# Mutating a minibinder against a Fournierella ABC transporter protein

The target, a putative ABC transport system ATP-binding protein from Fournierella: MCLLHVSAGTEYQDLVRYPEINIRENSMTFITGPSGCGKSTLLRMLNATVLPTAGRIEYKGSPLGGLPVLDYRKQVLLAPQQVYLCEGNVADQFAFFYGARGEECVSRAEMVNALEICRMPLSPEDSCANLSGGERQRVFLSIYLSARPKVLLLDEPTAALDELTAREFLGNLKAACRQRGTTVVCVCHSRSLVDEFADEEIRLEARA

The starting design, a 68-residue minibinder: QKMTIREILEKAAEKLKKYFPKFRAKVYINEAKGYAEVMFFDDDGNLVLKFIIYADENDVDVQFAPVD

The two are predicted to dock like this:
């Protein structure tokens, strides 16, 4: 079933133009293509961070422009590459996110499960001081994963990981998201990871 | 007494500033769309962290946004 549809000819600010794109529900779809071809911009449009300047995007058959944007964005989360964590331990990061949304925080057990999926060897009580950028990114991704969104959009989530860790992370993520009914759209430049984990691949072309 | 959409957006932005006190913040609010951006800059003036806020009369959402 097509969950997200981008009509052929959809544009952002004369910078990029997209072919018809269909994102299948309950799948892990990888977006590939040369640098500057609009991969990150596509994720931002799917998340409604930016709007197309021409064309149309539909969610479950309804145009994004006709949806309550607040409700949509709570179910369609975009994990950025660069993150900063607030002061405190890992649990404090979860509390920050849920508090900012006016929601009750998930249980400690749910925090542990999300951290394990993301291959973070930390407990909720461990300090976030001295984490590397990649470790901060994975703590942050654990938070988004704990929210059990309908769609998770990932911009190069393995860039800071060695090959073995990246493979284990994507395997865990794919299994967990399939069980939860979470659709994953991932920008990744590693041919081997795409070949191993993609249910679908969308190849974007270089801009002319 | 209900808060206005602008007051909801401003409250969320102020909460974010408290969580990241070492960065200088700039806030843009579009009350008509129930929308705000909170941008954080380091001492060199580089944009390092950005949030997008949406609010209506009943609810608020805050998410990280990619920095350009």
């Amino acid at each position: 079933m097509c969950l997200l549809h981008v009509s052929a000819g959809t544009e952002y600010q004369d910078l990029v133009r997209y072919p018809e794109i269909n994102i299948r529900e309950n799948s892990m779809t990888f977006i590939t293509g040369p640098s500057g071809c609009g991969k990150s911009t596509l994720l931002r449009m799917l998340n409604a961070t930016v709007l197309p300047t021409a064309g149309r995007i539909e969610y479950k058959g309804s145009p994004l422009g006709g949806l309550p944007v607040l409700d949509y964005r709570k179910q369609v989360l975009l994990a950025p590459q660069q993150v900063y964590l607030c002061e405190g331990n890992v649990a404090d990061q979860f509390a920050f996110f849920y508090g900012a949304r006016g929601e009750e925080c998930v249980s400690r057990a749910e925090m542990v499960n999300a951290l394990e999926i993301c291959r973070m060897p930390l407990s909720p009580e461990d300090s976030c001081a001295n984490l590397s950028g990649g470790e901060r990114q994975r703590v942050f991704l654990s938070i988004y994963l704990s929210a059990r969104p309908k769609v998770l959009l990932l911009d190069e989530p393995t860039a800071a990981l060695d090959e073995l860790t990246a493979r284990e992370f994507l395997g865990n993520l794919k299994a967990a998201c399939r069980q939860r009914g979470t659709t994953v759209v991932c920008v990744c430049h590693s041919r081997s990871l795409v070949d191993e984990f993609a249910d679908e691949e969308i190849r974007l072309e270089a801009r002319a | 007494q209900k808060m206005t959409i602008r007051e909801i957006l401003e409250k969320a932005a102020e909460k974010l500033k408290k969580y990241f006190p070492k960065f200088r913040a700039k806030v843009y609010i579009n009350e008509a769309k129930g929308y705000a951006e909170v941008m954080f800059f380091d001492d060199d003036g580089n944009l390092v962290l950005k949030f997008i806020i949406y609010a209506d009369e009943n609810d608020v959402d805050v998410q990280f946004a990619p920095v350009d």

One side of the site was largely nonpolar. There, target Tyr84, Cys86 and Phe96 met the binder's first helix, the loop after it and part of strand 3. The other side was rich in positive charge, with target Arg73, Lys74 and Arg101 lying along binder strand 4 and target Arg44 pairing with the binder's last residue.

All structures and binding changes described here came from a computer model's assessment of predicted interfaces, and none was measured. Each variant was made from, and compared with, the working design, meaning the best design up to that point.

## Variant 1: Y19F, F20Y and V67A

Together, Y19F, F20Y and V67A made a far poorer predicted binder and were dropped. Binder Tyr19 and Phe20 had rested against target Cys86 and Phe96, while binder Val67 only grazed target Arg44. A new hydroxyl at position 20 may have been costly to bury, but the complex could not be modelled reliably, leaving the cause uncertain.

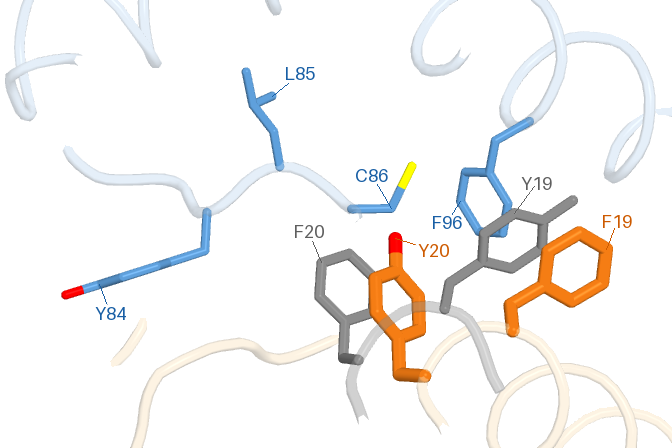
F20Y and Y19F near target Tyr84, Cys86 and Phe96, with old side chains in gray, new ones in orange and target residues in blue. In every panel, a dashed line is a polar contact in that particular model; only those that persist from model to model count as bonds in the text.

## Variant 2: V60Y and V62I

The variant with V60Y and V62I ranked worse, so the starting design stayed. In strand 4, binder Val60 had made a backbone hydrogen bond to target Lys74, whereas tyrosine only brushed the surface. Binder Ile62 met target Ala100 as valine had. The added bulk may have disturbed how the strand sat, though the two mutations were not separated.

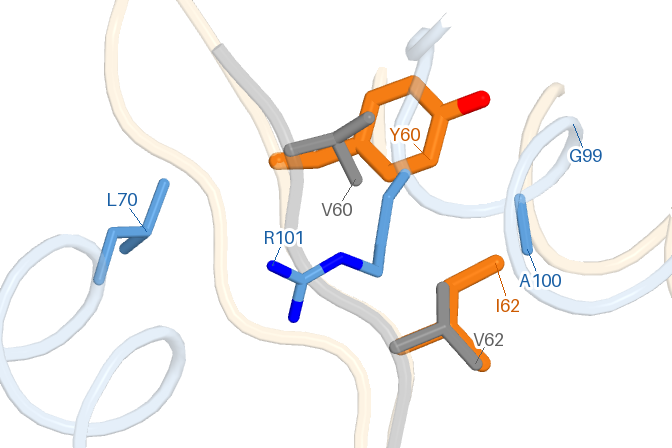
V60Y and V62I beside target Leu70, Gly99, Ala100 and Arg101.

## Variant 3: K15Q

With K15Q, computed binding went down sharply, and the mutation was discarded. Binder Lys15, in helix 1, had made only marginal contact with target Gly99, and the variant had no dependable placement on the target. The change removed a positive charge, but that faint contact did not explain so large a loss.

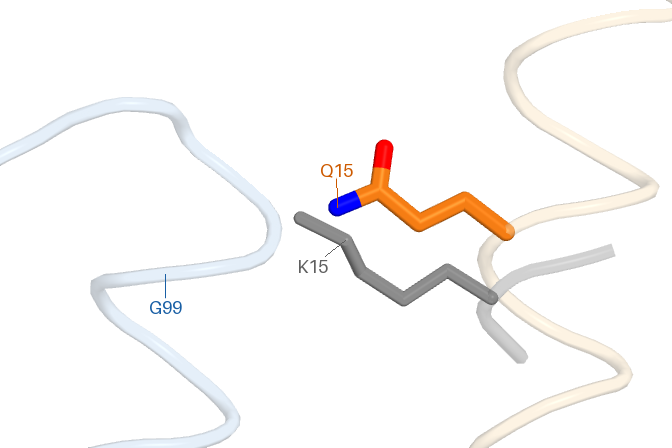
K15Q next to target Gly99.

## Variant 4: F23L

F23L came out ahead in the prediction and entered the working design. This binder loop position lay against target Tyr84 both before and after, so the contact did not require an aromatic ring. Elsewhere, binder Lys22 gained a salt bridge to target Glu87, and binder Ile52 settled against target Arg73. The smaller leucine may have allowed a closer fit.

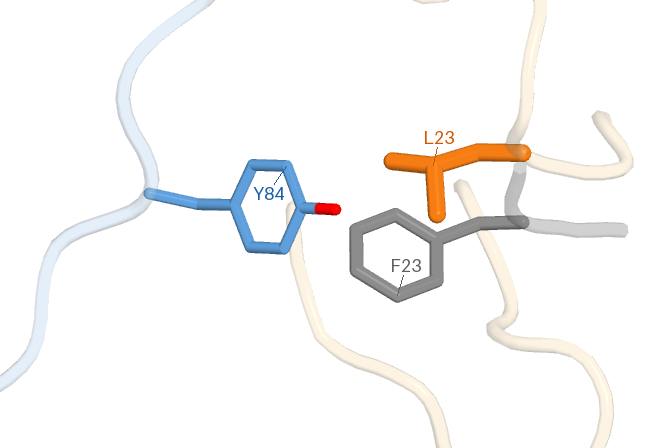
F23L beside target Tyr84.

## Variant 5: Q63N

Q63N was predicted to destabilize the complex and was not kept. From strand 4, binder Gln63 had hydrogen-bonded to the backbone of target Arg73 and pressed against that residue and target Leu77. Asparagine carries the same amide on a chain one carbon shorter, and it made only glancing contacts, suggesting that reach mattered. Binder Ile52 and Pro66 also lost packing.

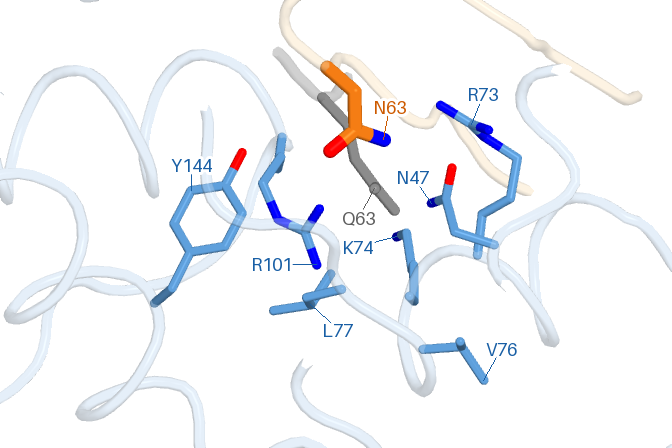
Q63N among target Asn47, Arg73, Leu77, Arg101 and Tyr144.

## Variant 6: K22A and Q63E

Pairing K22A with Q63E gave a poorer predicted binder, and neither was adopted. Binder Ala22 could not keep the salt bridge to target Glu87. Binder Glu63 lost the bond to the backbone of target Arg73, plausibly because a charged glutamate, though as long as glutamine, cannot donate a hydrogen bond from its side chain. Either loss could have contributed.

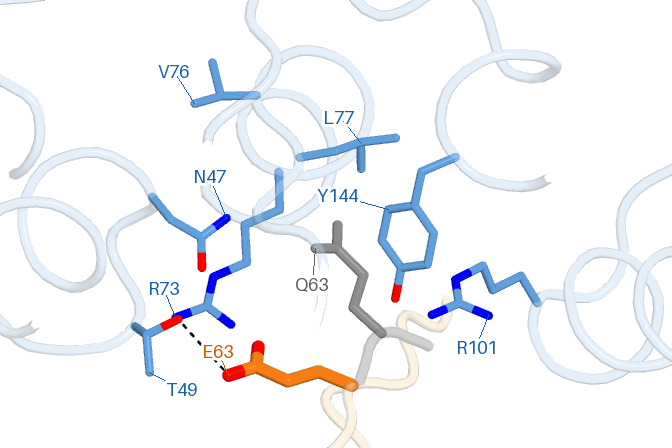
Q63E with target Asn47, Thr49, Arg73 and Arg101.

## Variant 7: I52R and P66N

I52R with P66N ranked far worse, leaving the working design unchanged. Binder Ile52 had leaned on target Thr49 and Arg73, and binder Pro66 on target Arg44 and Leu78. Neither replacement held a lasting contact. Arginine brought positive charge toward an already positive surface, while asparagine gave up proline's rigidity, and either might have loosened the fit.

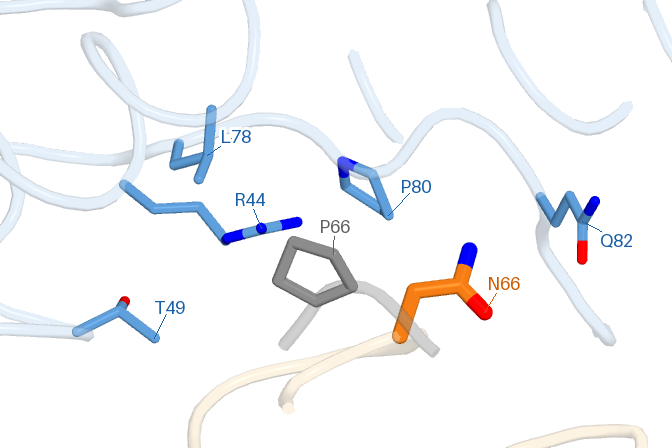
P66N near target Arg44, Leu78 and Pro80.

## Variant 8: D61N

Computed binding fell steeply with D61N, which was rejected. Binder Asp61 had formed a salt bridge with target Arg101 while lying against target Leu70 and Lys74. No trustworthy arrangement emerged for the variant. Because asparagine keeps roughly the shape of aspartate without its charge, the result pointed to the salt bridge as an anchor for strand 4.

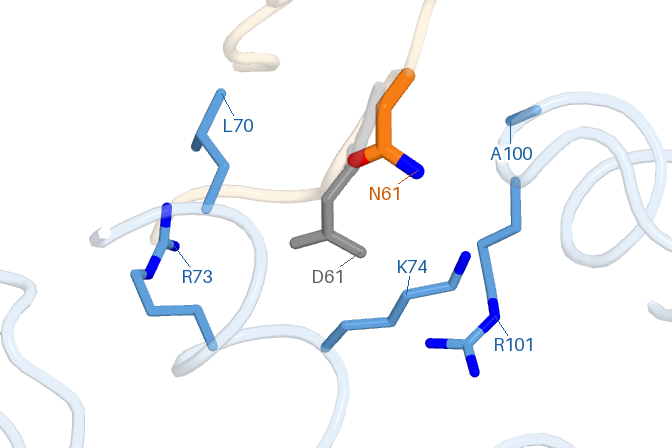
D61N with target Leu70, Lys74 and Arg101.

## Variant 9: K15I and K33N

K15I and K33N were together predicted to stabilize the complex, and both were carried forward. Binder Lys15, which by then hydrogen-bonded to the backbone of target Gly99, gave way to an isoleucine nestled against target Gly99 and Ala100. Binder Leu16 and Phe20 gained packing, and binder Val62 added a backbone hydrogen bond to target Arg101.

A nonpolar side chain may suit these small target residues, which would also fit the poor showing of glutamine at position 15. Binder loop position 33 had no persistent contact in either form, but a contribution from K33N could not be excluded.

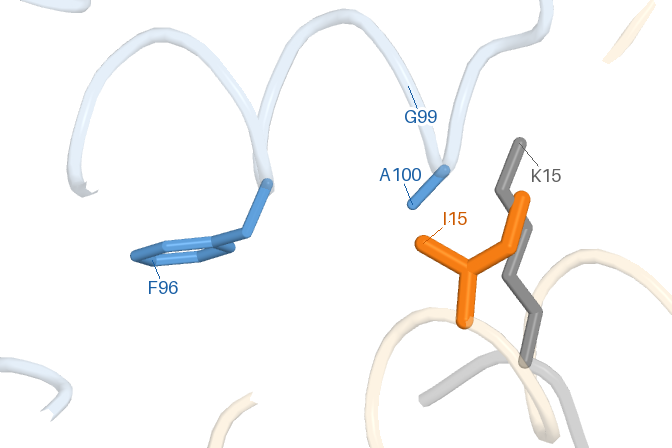
K15I beside target Phe96, Gly99 and Ala100.

## Variant 10: I52E

I52E came out far behind in the prediction and was set aside. Binder Ile52, in strand 3, now only skimmed target Thr49 and Arg73, and glutamate made a salt bridge to that arginine. The contacts alone did not account for the drop. Possibly, stripping water from the carboxylate cost more than the ion pair returned, or the strand needed isoleucine's branched shape.

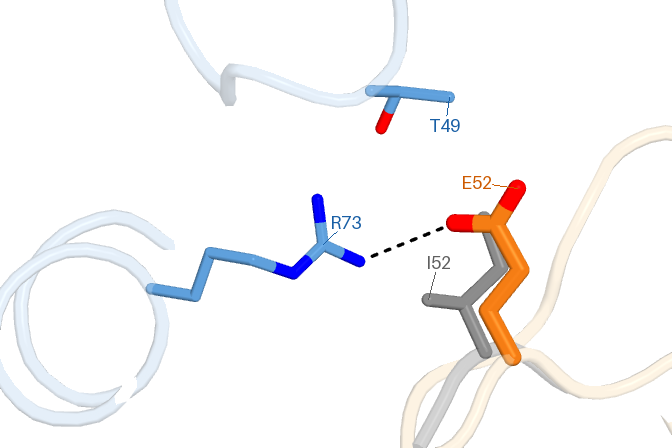
I52E near target Thr49 and Arg73.

## Variant 11: V60I and V62W

V60I plus V62W produced a much poorer predicted binder, so both valines stayed. These binder residues had made backbone hydrogen bonds to target Lys74 and Arg101, with Val62 also tucked against target Ala100. Tryptophan may have been too large for so close an approach, although the variant's binding geometry was too uncertain to check this.

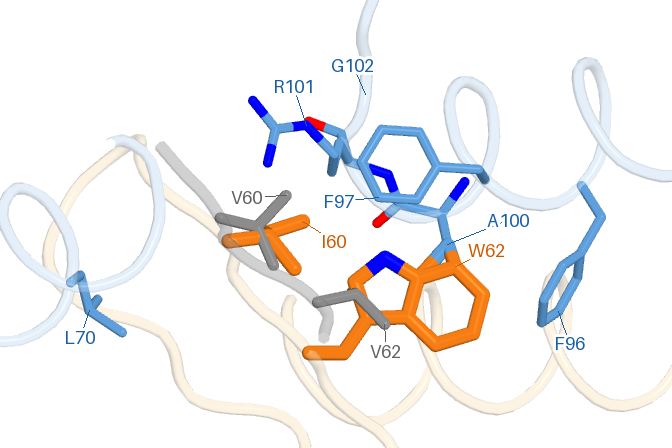
V62W and V60I among target Leu70, Phe96, Ala100 and Arg101.

## Variant 12: L16I

L16I left computed binding about the same and was not taken up in this step. At this helix position in the binder, leucine had touched target Phe96 and Ala100, while its isomer isoleucine kept only Phe96. Holding a nonpolar side chain against that ring was apparently enough.

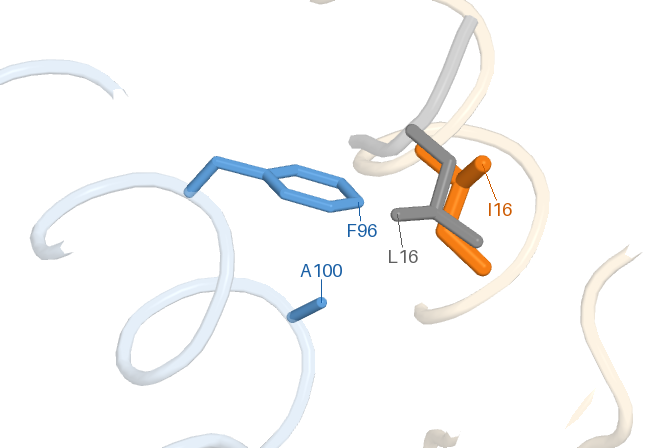
L16I beside target Phe96 and Ala100.

## Variant 13: D59E

D59E ranked worse, and aspartate was retained. Binder Asp59 had formed a salt bridge with target Lys74 despite sitting close to the negative target Asp71. The longer glutamate still touched target Leu70 and Lys74 but lost the bridge. It seemed to keep the repulsion while giving up the attraction, so conserving charge was not sufficient.

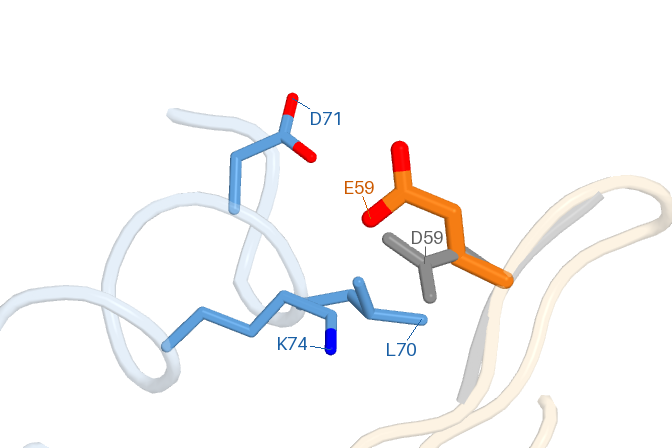
D59E with target Leu70, Asp71 and Lys74.

## Variant 14: P21S

P21S yielded a better predicted binder, which became the working design. Neither proline nor serine at this binder loop position engaged the target consistently, though binder Asp61 gained a contact with target Arg73. The contacts offered no direct explanation. A more flexible loop might have helped neighbouring residues settle.

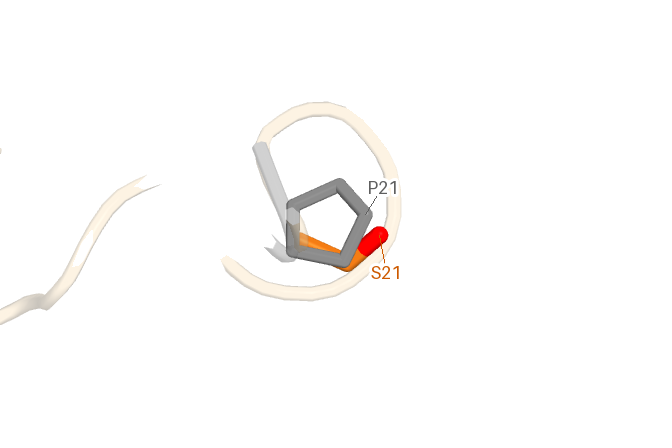
P21S in the binder loop, with no target residue near enough to be drawn.

## Variant 15: Q1G, L16I and F64Q

Computed binding went up with Q1G, L16I and F64Q, and all three joined the working design. Binder Phe64 had lain among target Pro80, Phe96, Phe140 and Tyr144, with a backbone hydrogen bond to the last. Of these, glutamine kept only Phe140, but it also rested on target Tyr84 and hydrogen-bonded to its backbone.

Binder position 1 had no stable contact before or after, and binder Ile16 again kept target Phe96 while losing Ala100. Since L16I alone had been neutral, the new hydrogen bond was a plausible source of the gain, but F64Q was never tested by itself.

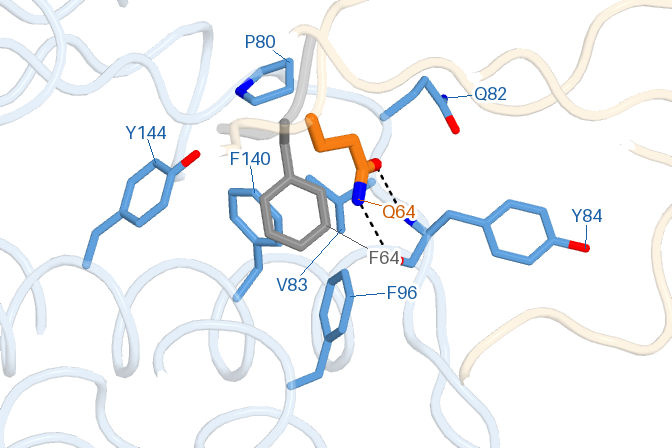
F64Q among target Pro80, Tyr84, Phe96, Phe140 and Tyr144.

## Variant 16: D61G

D61G was predicted to destabilize the complex severely and was discarded. Without a side chain, binder position 61 lost its salt bridge to target Arg101 and its contact with target Lys74, and scarcely reached target Leu70. Binder Gln63 also let go of target Arg73, and new hydrogen bonds elsewhere evidently did not compensate. As with D61N, the missing charge was a likely cause, perhaps worsened by glycine's flexibility.

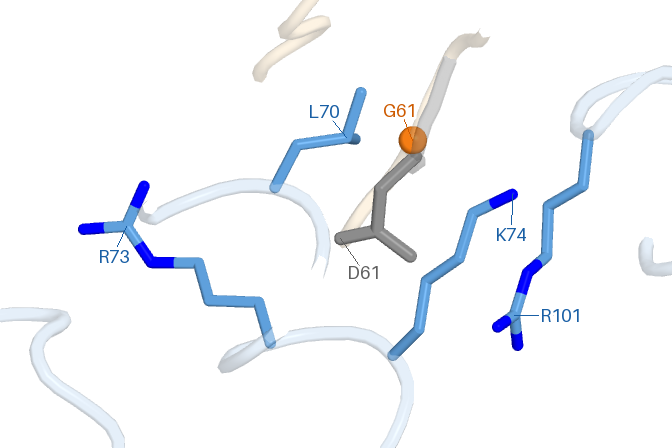
D61G with target Leu70, Arg73, Lys74 and Arg101.

## Variant 17: Y19F

On its own, Y19F came out about level in the prediction, and tyrosine stayed. Either ring at this binder position lay against target Cys86 and Phe96, so the hydroxyl appeared dispensable. That cast suspicion on F20Y or V67A in variant 1, although the surrounding sequence had since changed.

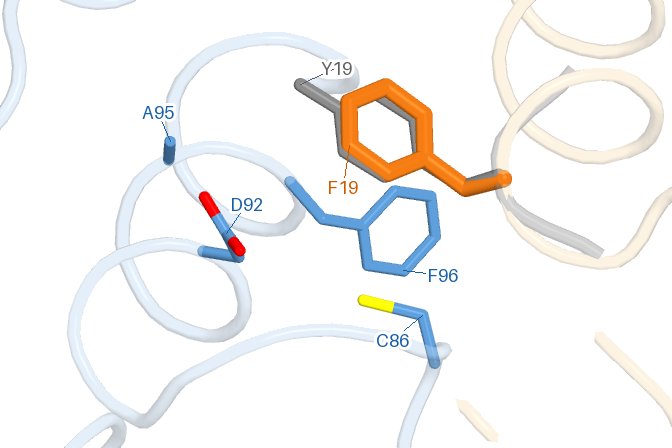
Y19F near target Cys86, Asp92, Ala95 and Phe96.

## Variant 18: F20W, Y54H and D68Y

The combination of F20W, Y54H and D68Y ranked far worse and was not adopted. Binder Trp20 still covered target Tyr84, Leu85 and Cys86 but lost target Phe96, and binder Leu23 came away from target Tyr84. Binder His54 kept tyrosine's partners, target Val69, Leu70 and Arg73. Binder Tyr68 touched target Arg44 without the former salt bridge. Crowding in the loop and the lost charge were both plausible causes, but neither was isolated.

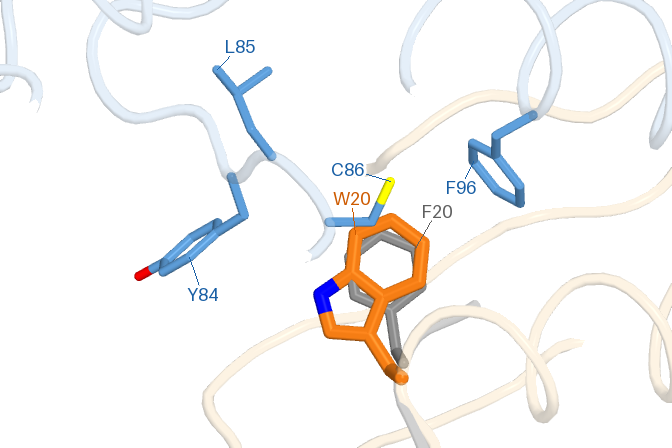
F20W beside target Tyr84, Leu85, Cys86 and Phe96.

## The final design

The best design overall was variant 15, a far better predicted binder than the start, with a confidently modelled interface. It carried Q1G, K15I, L16I, P21S, F23L, K33N and F64Q.

Its sequence: GKMTIREILEKAAEIIKKYFSKLRAKVYINEANGYAEVMFFDDDGNLVLKFIIYADENDVDVQQAPVD

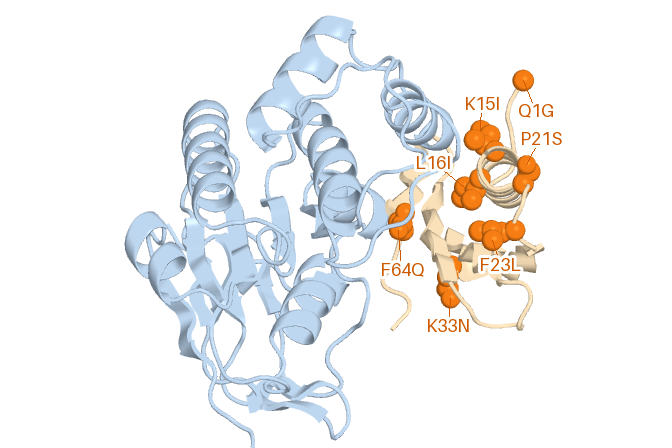
The whole final complex, with the target in pale blue, the binder in pale orange and side chains that differ from the start as orange spheres.

## What this target wants from a binder

On the nonpolar side, the predictions favored close-fitting hydrophobic side chains. Binder Ile15 covered target Ala100, leucine or isoleucine at 16 met target Phe96, and Leu23 suited target Tyr84 better than phenylalanine did. Tyrosine or phenylalanine at binder position 19, together with Phe20, covered target Cys86 and Phe96. Nearby, binder Lys22 paired with target Glu87.

Along strand 4, they favored polar groups with a particular reach: binder Asp59 for target Lys74, Asp61 for target Arg101, and Gln63 for the backbone of target Arg73. The best design also kept small valines at 60 and 62, and used Gln64 to reach the backbone of target Tyr84, Tyr54 to cover target Val69 and Leu70, and Asp68 to pair with target Arg44.

The clearest changes to avoid, each predicted to weaken binding on its own, were removing the charge at binder position 61, lengthening Asp59, shortening Gln63, and placing glutamine at 15 or glutamate at 52. Larger side chains at 20, 60 and 62 also fared poorly, though only tested in combinations. Overall, the predictions favored charges that were precisely placed, and simply adding an acid opposite this positive surface was not enough.